Biochemist: The target is TtuA, an HTH-type transcriptional regulator from the Agrobacterium tumefaciens complex.

Target sequence: MEMDAFTLDQFRIFIAVVEAGSFSAAARRLNRAKSAVTYAVQKLEDQVGTNLFDRSAYRPTLSEAGHILLPKAQRVLDDVARSAKLLGIEPGSFAILRPLDGHAP

Starting minibinder: SPKPTISEKDGATILLYDINEDGVEVMYVIEDKDEKVAEKVAEEVVAEVEKEGKEYLLLAAFDKKKGQYVFVVVVYADDDN

Predicted starting complex, target first:
Amino acid sequence: MEMDAFTLDQFRIFIAVVEAGSFSAAARRLNRAKSAVTYAVQKLEDQVGTNLFDRSAYRPTLSEAGHILLPKAQRVLDDVARSAKLLGIEPGSFAILRPLDGHAP
Amino acid sequence: SPKPTISEKDGATILLYDINEDGVEVMYVIEDKDEKVAEKVAEEVVAEVEKEGKEYLLLAAFDKKKGQYVFVVVVYADDDN
């Protein structure tokens, strides 16, 4: 997998944090260490070039960039799931090479 | 199950699926045992999609059952009226 590629795991974890309302709750839902969840989100933020969560309050809230990414991330997950089902390949095996820059939705 | 149109370029297999739902027009699947061969053909497909001004998603995987590298180009339908 390419170093610049986004992983399915990064998008799943991002969405889980949004849905769960905290990093700790997302970690429990995903059966992952909290540190793994925070690392995955931070790596995604570094790759996007901006924060996806505002952490100034007790509970994280979605930043403006986070609001923009959320529907795009969901679409990518749906298309990975479609590809996985069609090809008989595990969804987690996919690397996402070009999902977001330029004119891609 | 949708039935793809199958072709070959530079030794790689190309499967074209007509999807036409959920905003997806077509899906190209490029397969080869050699990653660089599959990648090159996938990049040629992407170049054609870009020339048409269409949005796309590019995915990569390794198909353990077939022992092949796989590139998927998801081509989105135009939203213009």

Structural biologist: Every structure and effect on binding here comes from computation, not experiment.

Biochemist: Does changing the binder's Ile19 to Met, Glu43 to Asp and Leu58 to Lys compromise binding?

Structural biologist: Yes, predicted binding weakens. On strand 4, Lys58 keeps target Leu97 but loses leucine's packing and backbone hydrogen bond with Arg98, perhaps through charge repulsion. The shorter Asp43, in the helix, loses its salt bridge to that arginine. Loop residue Met19 settles against target Arg82, but Glu21's bridge there disappears.

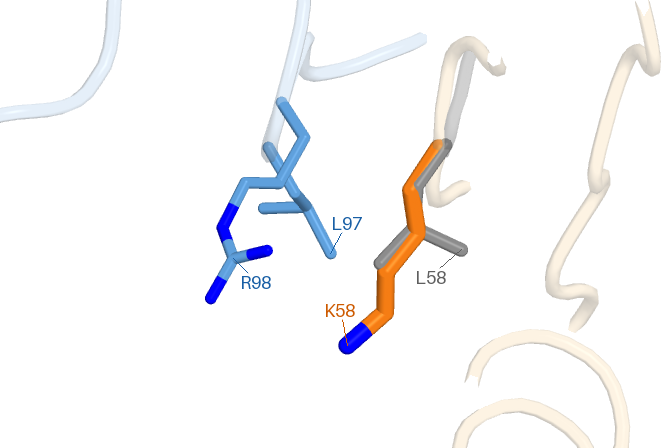
Leu58 to Lys, with the old side chain gray, the new one orange, and target Leu97 and Arg98 blue. Each close-up shows one of several predicted models, with close polar atoms joined by dashes; some don't hold up in repeat predictions, and the text doesn't count them.

Biochemist: Say whether Met27 to Thr, Tyr56 to Leu and Leu58 to Ile hurt or help.

Structural biologist: Neither, by prediction, so the starting design remains the current lead. Leu56 and Ile58 preserve the contacts with target Leu97 and Arg98, suggesting these hydrophobic replacements fit. Thr27, on strand 3, leaves target Leu86, and Glu43's salt bridge goes, without evident net cost.

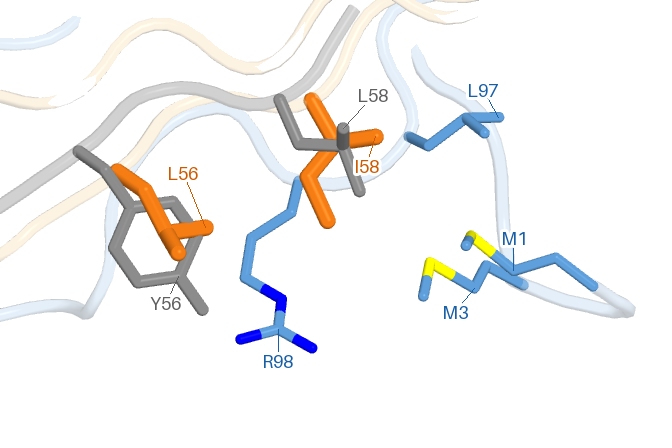
Leu58 to Ile and Tyr56 to Leu, with target Leu97 and Arg98.

Biochemist: Do Met27 to Val, Glu43 to Gln and Tyr76 to Ala improve affinity?

Structural biologist: Yes, predicted affinity improves, making this the current lead. Val27 still meets target Leu86, but neutral Gln43 gives up the Arg98 bridge. On strand 5, Ala76 loses tyrosine's packing against target Arg75 and Asp79 and its hydrogen bond to the latter. These losses don't explain the gain.

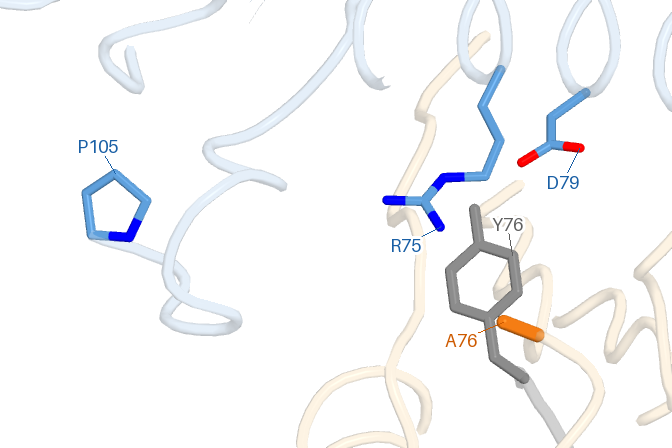
Tyr76 to Ala, with target Arg75 and Asp79.

Biochemist: Describe how a variant with Val46 to Met, Leu57 to Tyr and Lys65 to Tyr compares with that lead.

Structural biologist: It is predicted to bind far more weakly, with no reliable placement. Leu57, on strand 4, lies against target Val76 and Asp79, where a ring may be too bulky. Helix residue Val46 and loop residue Lys65 have little target contact to lose, though their substitutions could also contribute.

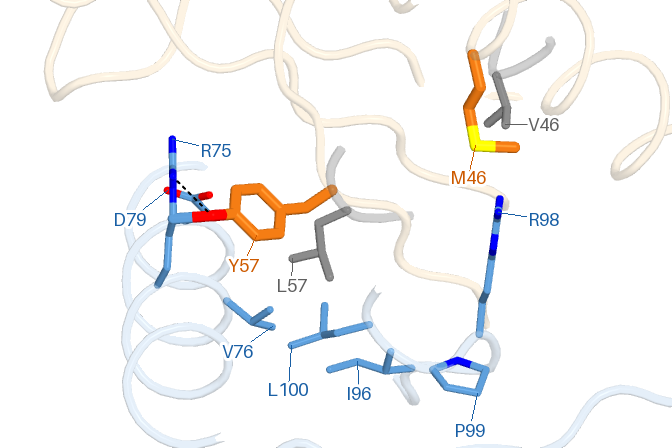
Leu57 to Tyr and Val46 to Met, with target Val76, Asp79 and Pro99.

Biochemist: Which way does binding move with Glu35 to Pro, Glu39 to Arg and Glu55 to Pro?

Structural biologist: It stays flat in the model, and the lead stands. The helix glutamates, 35 and 39, only graze the target's N-terminus, and their replacements make no lasting contact. Loop residue 55 loses its salt bridge to target Arg75, possibly offset by Glu21 regaining target Arg82.

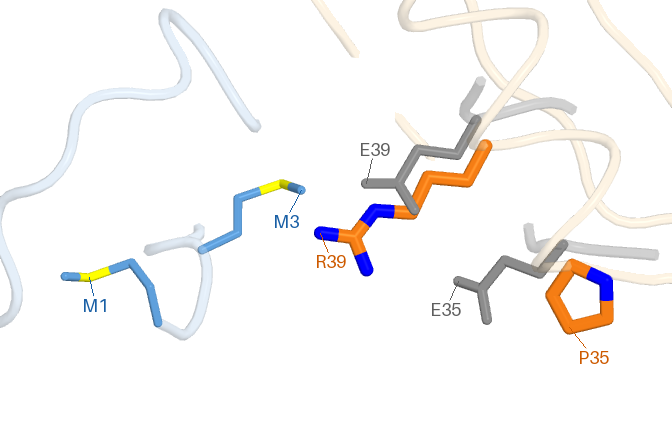
Glu39 to Arg and Glu35 to Pro, with target Met1 and Met3.

Biochemist: Tell me if Asp63 to Arg, Phe71 to Ile and Val74 to Pro compromise binding.

Structural biologist: Yes, predicted binding suffers severely, and no dependable complex emerges. In the lead, these residues touch target Ile89, Met1 and Asp79, respectively. Proline lacks a backbone hydrogen-bond donor and may disrupt strand 5, but its effect isn't isolated.

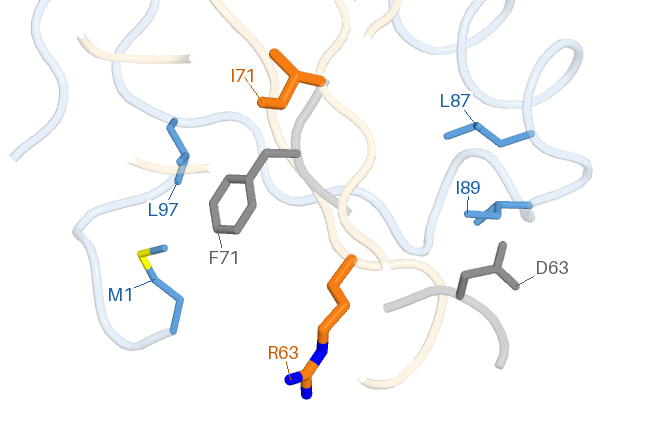
Asp63 to Arg and Phe71 to Ile, overlaid on the earlier pose, with target Met1, Ile89 and Leu97.

Biochemist: Do Val46 to Leu, Val72 to Trp and Val74 to Lys help or hurt?

Structural biologist: They hurt predicted binding badly, leaving the binder's position uncertain. On strand 5, Val72 skims target Ser83, Leu87 and Phe94, while Val74 rests against Asp79. Lysine could complement that aspartate, but larger side chains may crowd the target helix.

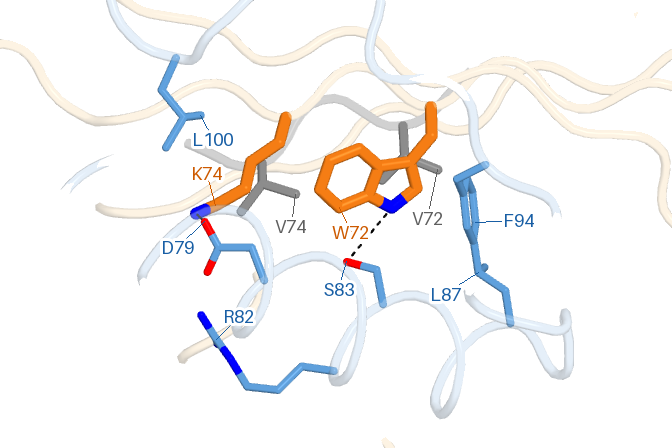
Val72 to Trp and Val74 to Lys, with target Asp79, Ser83, Leu87 and Phe94.

Biochemist: Is affinity improved by Tyr56 to Leu, Ala60 to Asn and Ala61 to Ile?

Structural biologist: No, computed affinity drops sharply. Leu56 gains packing with target Arg98, Asn60 with Leu97, and Ile61 with Ile89. The binder's Glu50 gains a salt bridge as Glu55 loses one, so the contacts don't account for the drop. Possibly strand 4 needs small residues where it pairs with the target's backbone at Ala95.

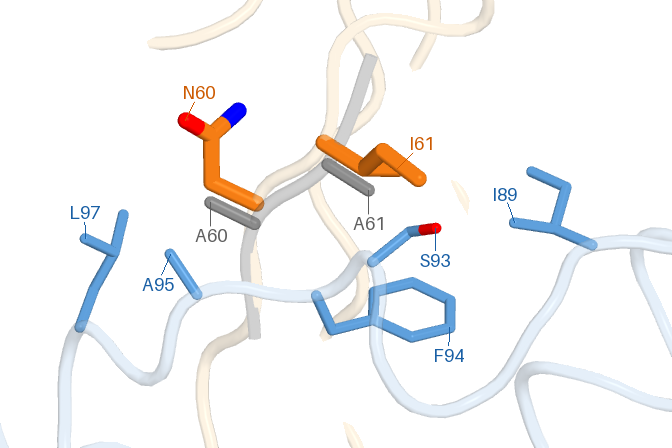
Ala60 to Asn and Ala61 to Ile, with target Ile89, Phe94, Ala95 and Leu97.

Biochemist: How does a round of Tyr17 to Met, Val29 to Leu and Glu39 to Trp compare with the current lead?

Structural biologist: Modelled binding is weaker. Met17 and Leu29, on strands 2 and 3, retain target Leu86 and Leu87, and Trp39 sits more firmly against target Met3. Glu55 loses its bridge to target Arg75, but an earlier round tolerates that, so the cause is unclear.

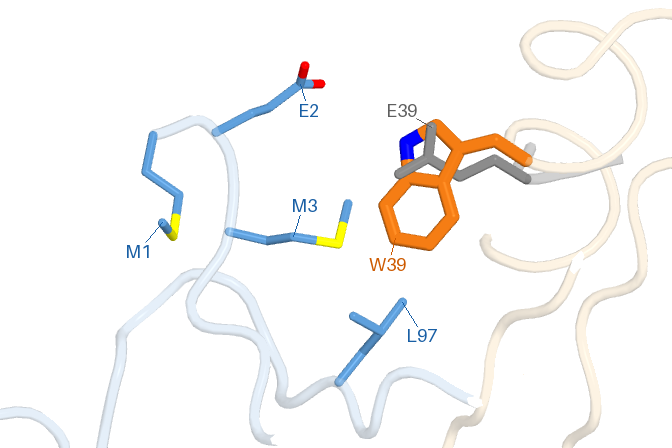
Glu39 to Trp, with target Met1 and Met3.

Biochemist: Where does binding go with Glu39 to Val, Tyr56 to His and Leu57 to Val?

Structural biologist: Upward in the prediction, and this becomes the current lead. Val57 keeps target Val76 and Asp79 and adds Pro99; compact, strand-favoring valine may fit better there. Val39 and His56 make little contact. The binder's Gly23 gains a backbone hydrogen bond to target Arg75 as Glu55's bridge goes. No single substitution can take the credit.

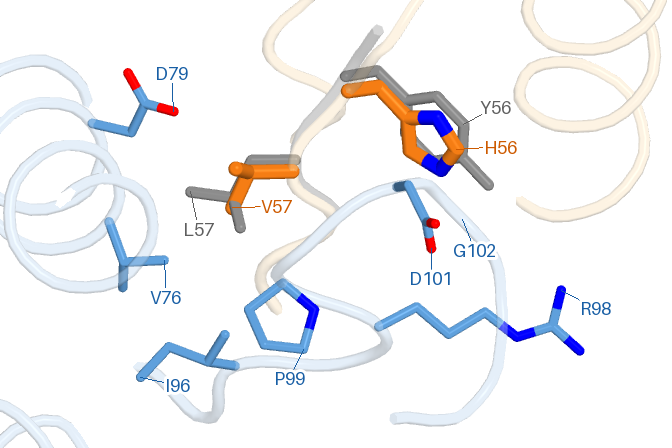
Leu57 to Val and Tyr56 to His, with target Val76, Asp79 and Pro99.

Biochemist: Is binding compromised by Gln43 to Met, Leu58 to Phe and Lys65 to Leu?

Structural biologist: Yes, greatly, according to the model, which finds no convincing arrangement. Leu58 nestles against target Met3 and Leu97 and bonds to the latter's backbone; a rigid ring might disturb that pairing. Gln43 and Lys65 merely brush the target in the lead.

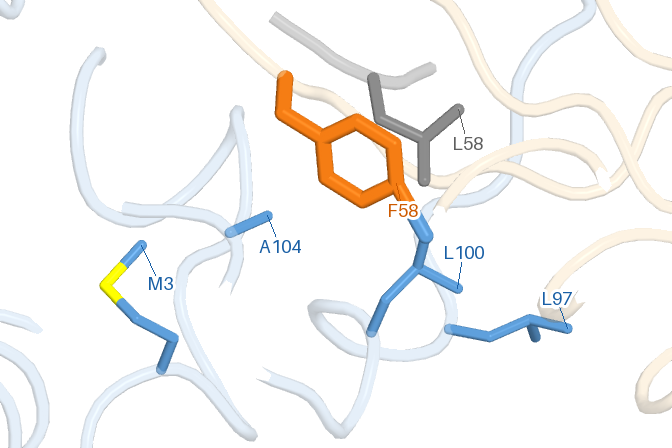
Leu58 to Phe, with target Met3 and Leu97.

Biochemist: Say whether Val24 to Tyr, Leu58 to Ala and Ala60 to Ile help or hurt.

Structural biologist: They hurt predicted binding heavily, and the new contacts can't be trusted. The lead's Leu58 and Ala60 both touch target Leu97, so shrinking one and enlarging the other may spoil the fit. Loop residue Val24 only grazes the target helix.

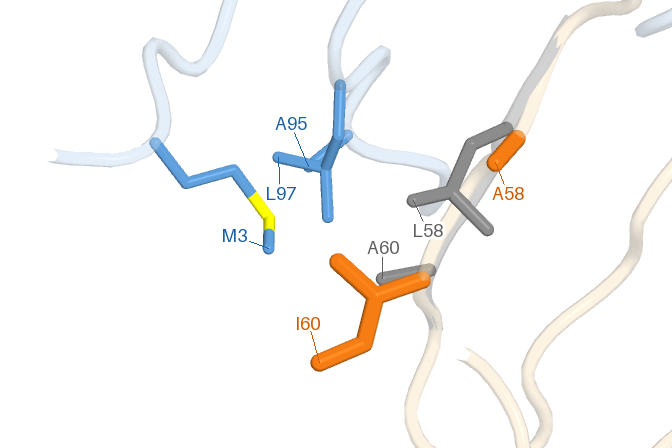
Leu58 to Ala and Ala60 to Ile, overlaid on the earlier pose, with target Met3, Ala95 and Leu97.

Biochemist: Does affinity rise with Tyr17 to Gln, Leu58 to Met and Ala60 to Trp?

Structural biologist: No, expected affinity falls steeply, without a credible binding mode. Polar glutamine may cover target Leu86 less well than tyrosine's ring does, and tryptophan may obstruct position 60's backbone bond to target Ala95.

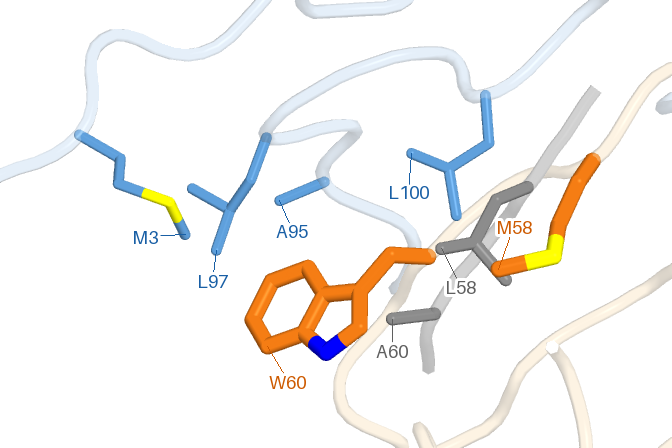
Ala60 to Trp and Leu58 to Met, with target Ala95 and Leu97.

Biochemist: Compare a variant carrying Leu58 to Phe, Asp63 to Ala and Lys65 to Arg with the lead.

Structural biologist: Predicted binding is far weaker, and the placement is unresolved. Alanine may sacrifice Asp63's packing against target Ile89. Phe58 again accompanies a large loss, but both such rounds also change Lys65, so the ring remains only a suspect.

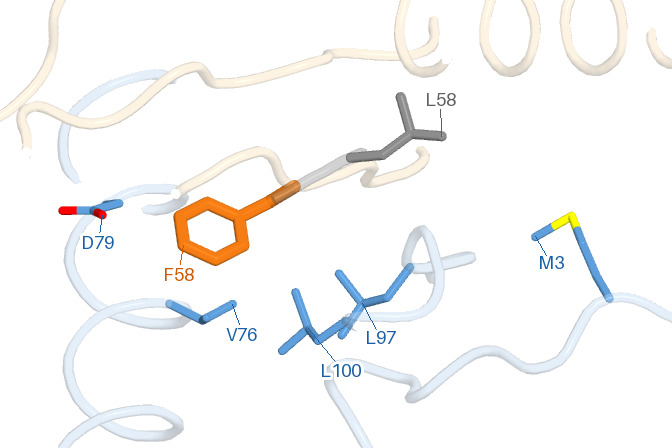
Leu58 to Phe, with target Met3, Leu97 and Leu100.

Biochemist: Which direction does binding take with His56 to Tyr, Val57 to Leu and Ala76 to Tyr?

Structural biologist: Downward, as modelled. All three restore starting residues. Tyr76 recovers target Arg75 and Asp79, hydrogen bond included, and Tyr56 reaches target Pro99 while Leu57 loses it. This fits a preference for smaller residues here, and shows that an extra hydrogen bond needn't improve a design.

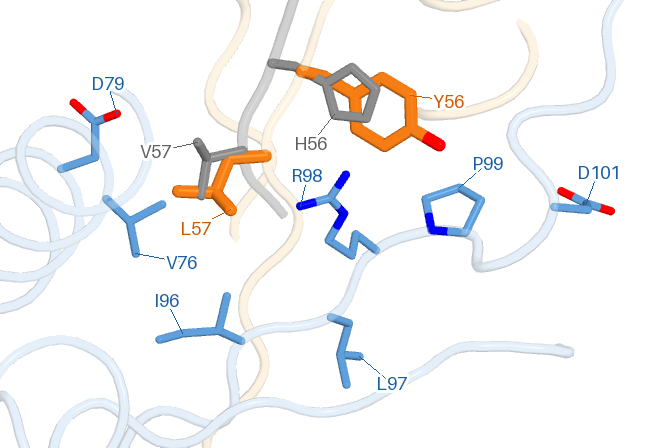
Val57 to Leu and His56 to Tyr, with target Val76, Asp79 and Pro99.

Biochemist: Tell me if Pro2 to Met, His56 to Gly and Ala77 to Glu compromise binding.

Structural biologist: Yes, the predicted loss is large. In the loops, Met2 loses proline's packing against target Leu86, and Glu77 loses a faint contact with Arg75. Gly56 bonds to the backbone of target Leu100, which also meets the binder's helix. Lost packing or a more flexible strand 4 might outweigh those gains.

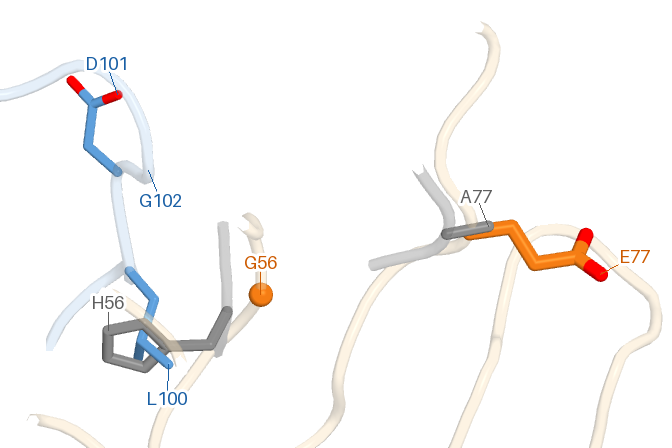
His56 to Gly and Ala77 to Glu, with target Leu100.

Biochemist: Do Asp22 to Asn, Asp63 to Glu and Phe71 to Pro hurt or help?

Structural biologist: They hurt greatly in the prediction, which yields no trustworthy complex. Asn22 removes the loop charge that pairs with target Arg82, and Glu63 lengthens a side chain beside target Ile89. Pro71 removes the ring resting on target Leu97 and may distort strand 5.

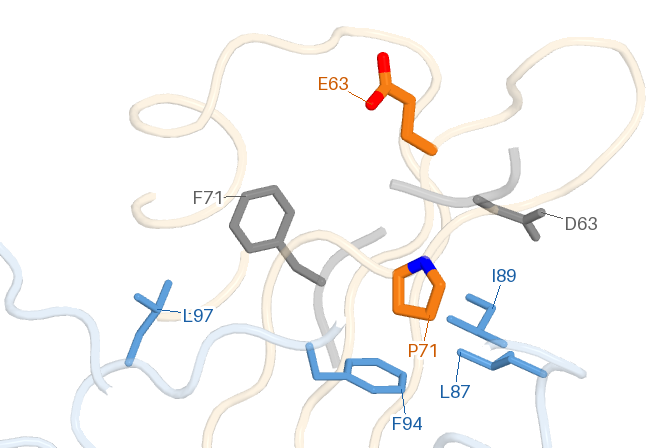
Phe71 to Pro and Asp63 to Glu, overlaid on the earlier pose, with target Ile89 and Leu97.

Biochemist: Which design is best overall?

Structural biologist: The current lead, carrying Met27 to Val, Glu39 to Val, Glu43 to Gln, Tyr56 to His, Leu57 to Val and Tyr76 to Ala. It is predicted to bind better than the start, with a confidently modelled interface.

Its sequence: SPKPTISEKDGATILLYDINEDGVEVVYVIEDKDEKVAVKVAQEVVAEVEKEGKEHVLLAAFDKKKGQYVFVVVVAADDDN

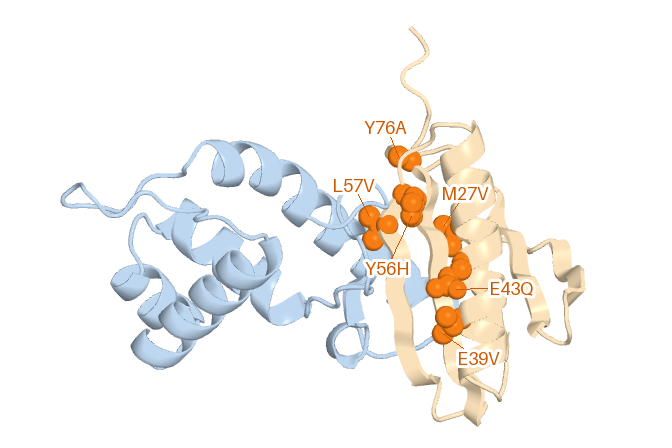
The final complex, with the target pale blue, the binder pale orange and side chains differing from the start as orange spheres.

Biochemist: What does this target want from a binder?

Structural biologist: The predictions favor a strand whose Leu58 and Ala60 pair with the backbone of target Leu97 and Ala95. Along it, they favor valine at 57, leucine or perhaps isoleucine at 58, and alanines at 60 and 61. Leu59, never varied, lies against target Val80, Phe94 and Ile96.

Around that strand, the favored binder covers target Leu86 and Leu87 with nonpolar surfaces from Pro2, Tyr17 and Val29. Its Asp63, Phe71 and Val74 meet target Ile89, Leu97 and Asp79, while acidic Asp22 and Glu50 pair with target Arg82 and Arg98. Alanine suffices at binder position 76.

The predictions discourage rings at 57 or 58, lysine at 58, extra bulk at 60, 61 or 72, and prolines in strand 5. Because the substitutions come in groups, each preference remains an inference.